The target is phosphodiesterase I from Pseudomonadota, or possibly one domain of it. The binding site combines a loop rich in aromatic residues with nearby helices and a short strand.

Target sequence: MPRLRRKLGGPPIKRAAPREMQRLDLQLPKTDPALSVEFYVQAHLAEDSAPVHYVENSLVNSLFGLLCWPAIFAPLPGAFFHPFQRGPVDLLSEDFHDRRADLFQACLAELDDGRYRQTIRERYAAKWGLQSPFVFWSVLSEELLEQALDCLPAEHLKHWFNRLLLDIKANRAGMPDLIQFWPQQKTYRMIEVKGPGDRLQDNQLRWLEFCHEHQMPIAVCYVQWAEQDA

Starting nanobody: EVQLVESGGGVVQPGGSLRLSCAASGFPFRVQLTAWYRQAAGIERELIASIGGLGPTSYVDSVKGRFTISRDNSENTMYLQMNSLRAEDTGLYYCARILVSTDEPYYWGQGTLVTVSS

Residues are numbered sequentially along each chain, without an antibody numbering scheme, and belong to the binder unless marked as the target's. All structures and binding effects here are computed predictions, not laboratory measurements. Each variant is built on and compared with the template, the best design so far.

## Variant 1: G53N

The G53N variant is predicted to bind the target better. Glycine at this CDR2 position makes no steady contact, whereas asparagine hydrogen-bonds to target Q42. Both side chains are amides that can donate and accept hydrogen bonds, which probably explains the gain. This variant becomes the template.

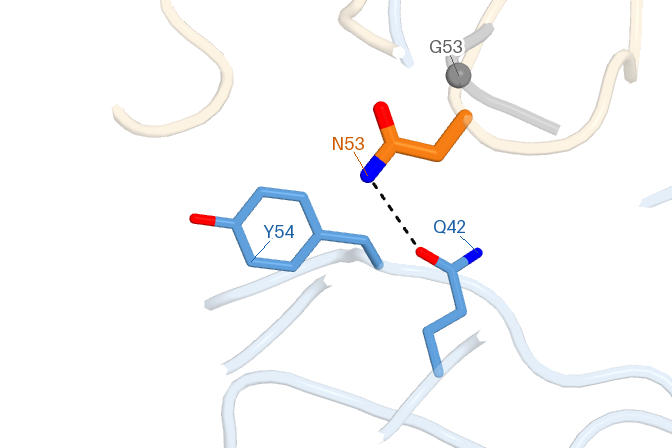
G53N beside target Q42 and Y54, with the old residue in gray, the new in orange and the target's in blue. Only one of the repeated predictions is pictured each time, with dashes for its possible hydrogen bonds; the text counts only contacts that most of the models share.

## Variant 2: S58Y and S101I

With S58Y and S101I, modelled binding falls far short of the template's. In the template, S58 in CDR2 rests against target S141, and S101 in CDR3 grazes target E56 and F136. The variant cannot be placed reliably on the target. Added bulk may be responsible, at either position.

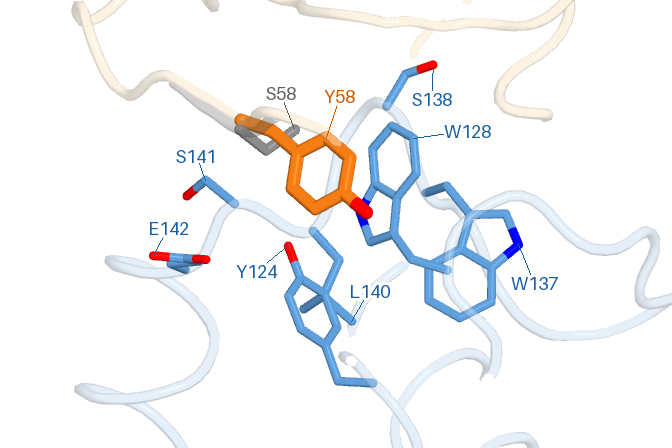
S58Y laid onto the template's pose, near target Y124, W128, W137 and S141.

## Variant 3: G52D

Swapping in G52D is expected to leave the nanobody a weaker binder. Neither glycine nor aspartate at this CDR2 position touches the target consistently, so the contacts do not explain the loss.

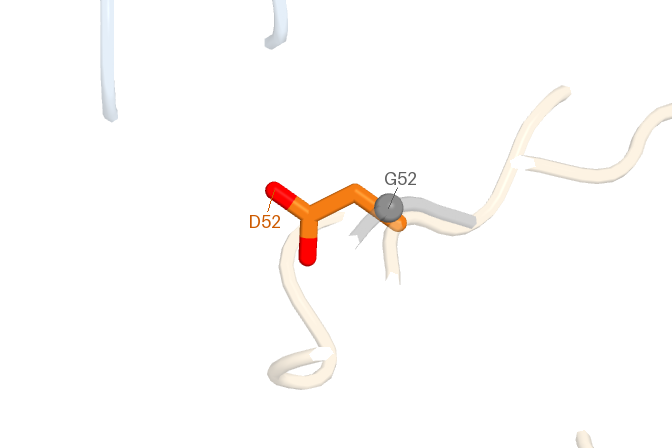
G52D, with no target residue close enough to be drawn.

## Variant 4: G52D and P56S

Combining G52D with P56S gives a predicted gain in affinity. In CDR2, P56 only skims target H53, S141 and E143, while serine hydrogen-bonds to that glutamate. D52 just brushes target S141. Since G52D alone is unfavorable, P56S makes the difference, plausibly by supplying a hydrogen-bond donor that proline lacks. Both mutations are carried forward.

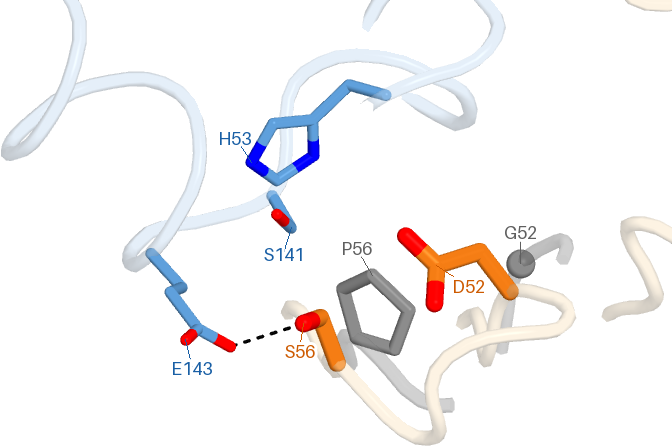
P56S and G52D with target H53, S141 and E143.

## Variant 5: D52Y and D103L

The computed effect of D52Y and D103L on binding is a large reduction. In the template, D52 makes only marginal contact, but D103 in CDR3 lies against target F136 and hydrogen-bonds to target S138 and the backbone of target W137, S138 and V139. Leucine's side chain cannot form such bonds, and no dependable binding pose emerges. Losing that network is the likely cause, although D52Y may contribute.

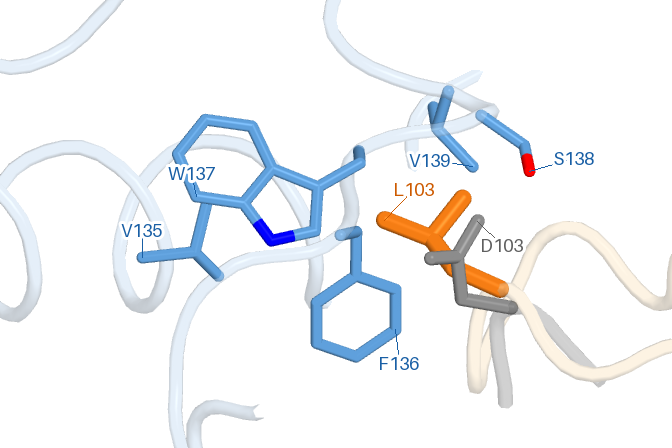
D103L laid onto the template's pose, beside target V135 through V139.

## Variant 6: I98L

I98L is predicted to make the binder far inferior to the template. I98 in CDR3 sits against target S138, and with leucine the complex has no trustworthy arrangement. The two residues are the same size, so isoleucine's branch close to the backbone may matter for the fit or for the shape of CDR3.

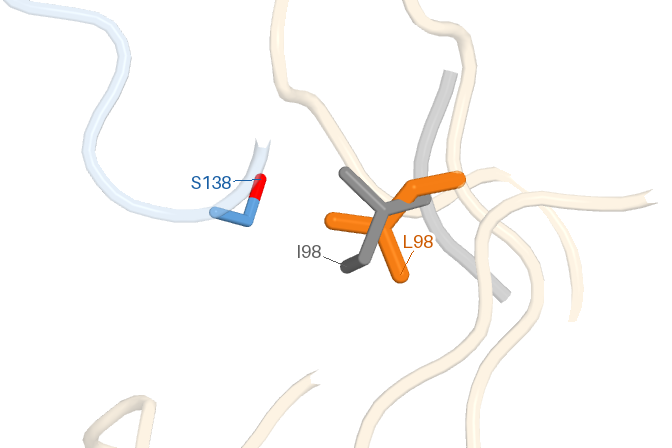
I98L next to target S138.

## Variant 7: L54G and S58N

The variant with L54G and S58N is predicted to bind much worse. In CDR2, L54 leans on target H53, whereas glycine merely grazes target Q42. N58 keeps serine's contact with target W128, meets target S141, and adds hydrogen bonds to target Y124 and the backbone of target W137 and L140. Elsewhere, V100 loses target V139. Lost packing may outweigh the new bonds, which must also repay the cost of shedding water.

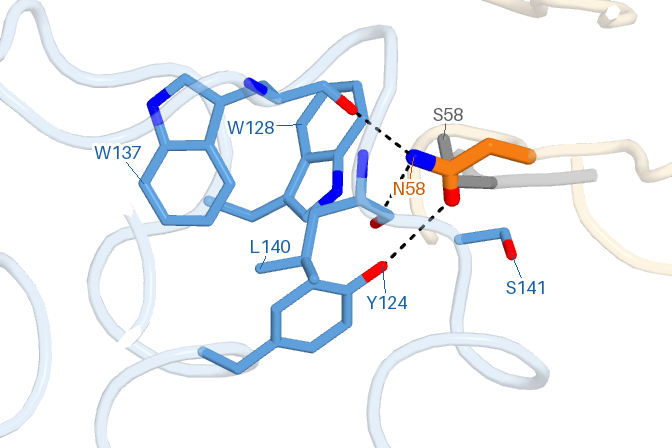
S58N among target Y124, W128, W137, L140 and S141.

## Variant 8: L33Y

The L33Y variant's modelled binding underperforms the template's by a wide margin. L33 in CDR1 nestles against target S138 and V139. Tyrosine keeps the valine contact and hydrogen-bonds to the backbone of target Y54, but loses the serine. Its ring is probably too large for this space.

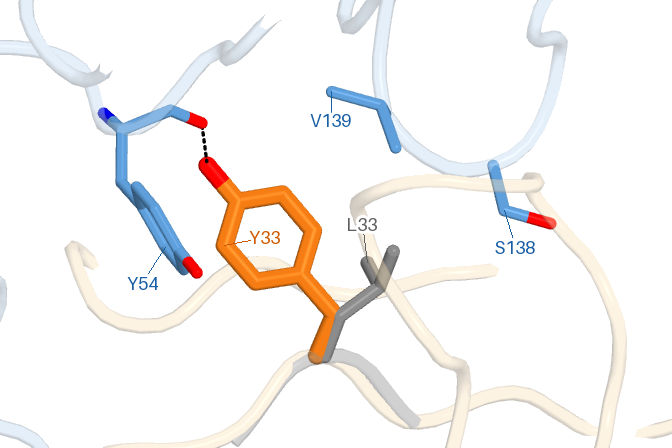
L33Y with target Y54, S138 and V139.

## Variant 9: L33I and Y59V

Introducing L33I and Y59V is expected to yield a stronger binder. I33 retains leucine's contacts with target S138 and V139. In CDR2, Y59 lightly touches target W128, and valine brushes both it and target E142. Meanwhile, D103 gains packing against target W137 but loses one hydrogen bond to target S138, a residue that L47 also stops touching. These small shifts do not clearly explain the gain or single out either mutation. Both enter the template.

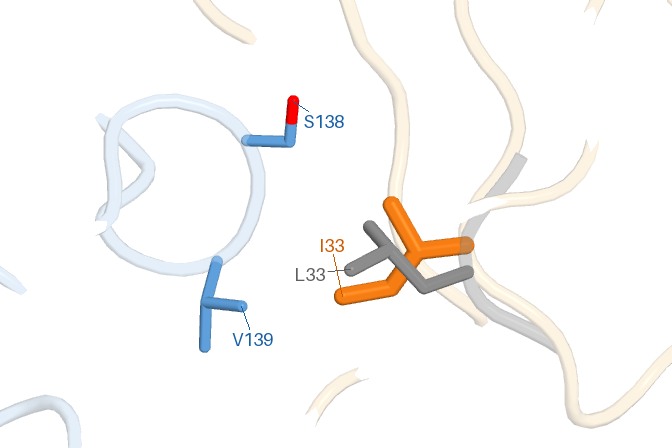
L33I beside target S138 and V139.

## Variant 10: N53S and V59Y

Together, N53S and V59Y bring a large predicted loss in affinity. The hydrogen bond from N53 to target Q42 gives way to a faint contact, perhaps because serine is too short. The restored Y59 skims target W128 but no longer target E142. Either mutation could account for the loss.

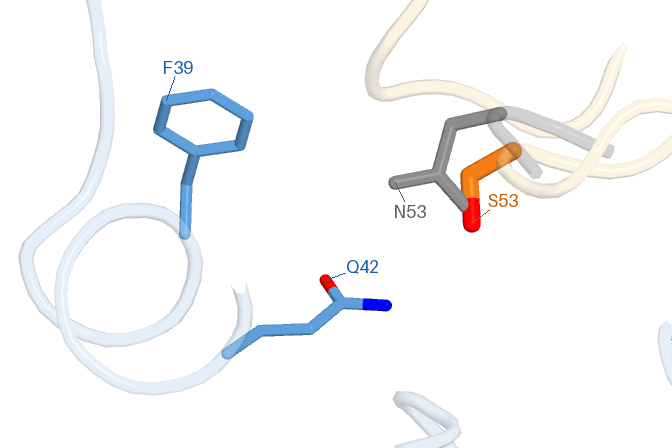
N53S near target F39 and Q42.

## Variant 11: V59S

The computed effect of V59S on binding is an improvement. Serine, like valine, only grazes target W128 and E142, so the contacts offer no explanation. A small polar residue may simply suit the edge of the interface. S59 is carried forward.

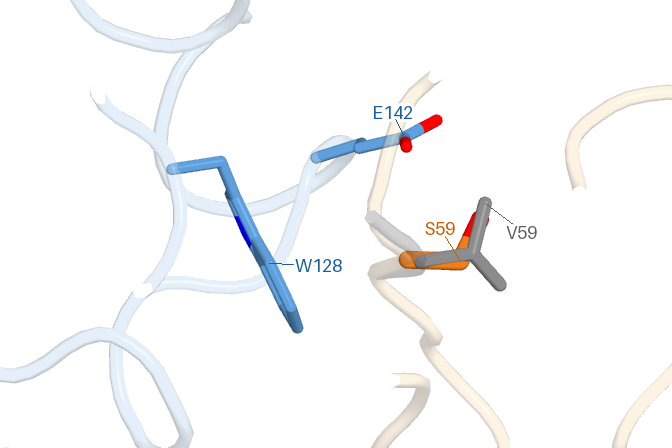
V59S with target W128 and E142.

## Variant 12: T57A and S58N

T57A and S58N are predicted to make the binder inferior to the template. T57 in CDR2 shares a backbone-to-backbone hydrogen bond with target E142, while alanine has no steady contact. N58 stays against target W128 and again bonds to target Y124. However, N53 loses its bond to target Q42, and framework K64 its salt bridge to target E142. These scattered losses suggest that CDR2 shifts.

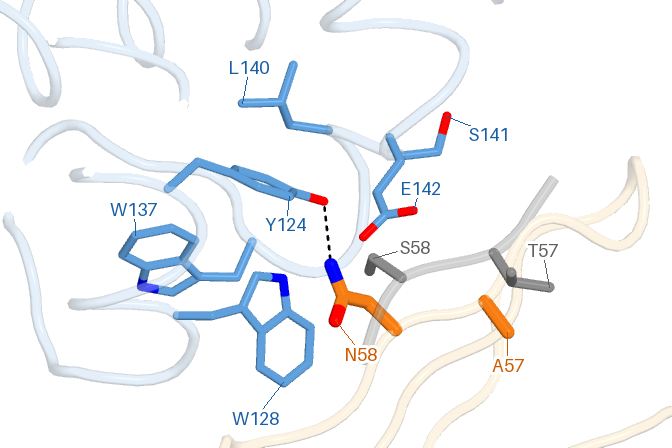
S58N and T57A near target Y124, W128, S141 and E142.

## Variant 13: N53Y and V100L

The variant with N53Y and V100L is predicted to bind worse. Y53 trades asparagine's hydrogen bond to target Q42 for one to the backbone of target Y54, and lies against target F39, Q42 and Y54. In CDR3, L100 keeps valine's contacts with target Y54 and E56 but loses target V139. P28 also parts from target L35. One or both larger side chains may disturb the surrounding fit.

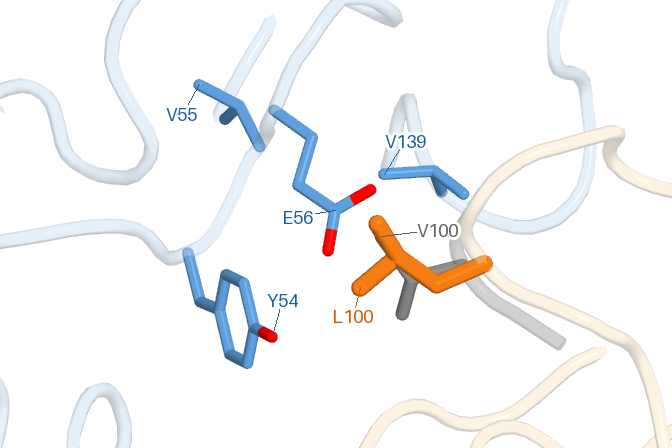
V100L with target Y54, V55, E56 and V139.

## Variant 14: S101R

The S101R variant's modelled binding roughly parallels the template's. Serine scarcely reaches target E56 and F136, while arginine forms a salt bridge with that glutamate. The cost of desolvating and ordering a long, charged side chain may cancel the attraction. The template keeps S101.

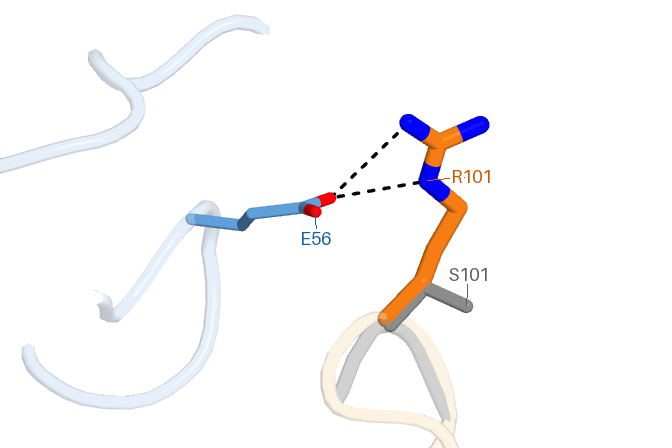
S101R beside target E56.

## What the target favors

Variant 11 is the best design overall. It carries L33I, G52D, G53N, P56S and Y59S, has a confidently modelled interface, and is predicted to bind far better than the start.

Its sequence: EVQLVESGGGVVQPGGSLRLSCAASGFPFRVQITAWYRQAAGIERELIASIDNLGSTSSVDSVKGRFTISRDNSENTMYLQMNSLRAEDTGLYYCARILVSTDEPYYWGQGTLVTVSS

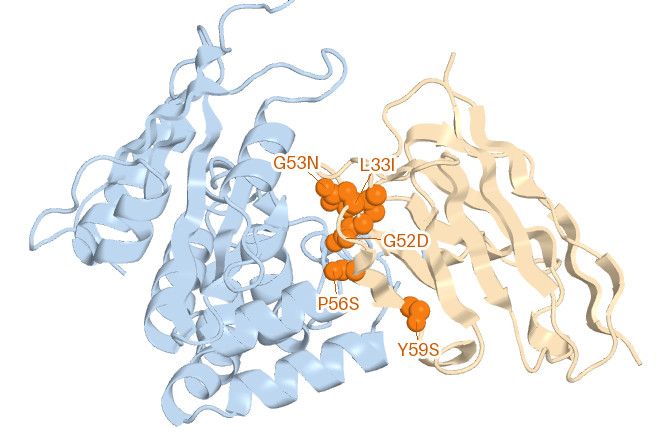
The final complex, with the target in pale blue, the binder in pale orange and the side chains that differ from the start as orange spheres.

The predictions favor a close fit around the target loop from F136 to V139. D103 supplies hydrogen bonds to its backbone, while the compact, beta-branched I33, I98 and V100 provide packing. Nearby, V31 covers target L35 and F39, L54 meets target H53, and L47, S58 and V60 gather around target W128.

Polar contacts are favored where modest side chains reach their partners, as N53 does with target Q42 and S56 with target E143. The T57 backbone and the positive charge of K64 hold target E142, and serine is preferred to valine at position 59.

The predictions argue against tyrosine at 33, leucine at 98 and G52D on its own. Replacing N53, L54, T57, S58, V100 or D103 also looks risky, although that evidence comes from paired mutations. At this site, added contacts tend not to improve predicted binding when they displace established ones.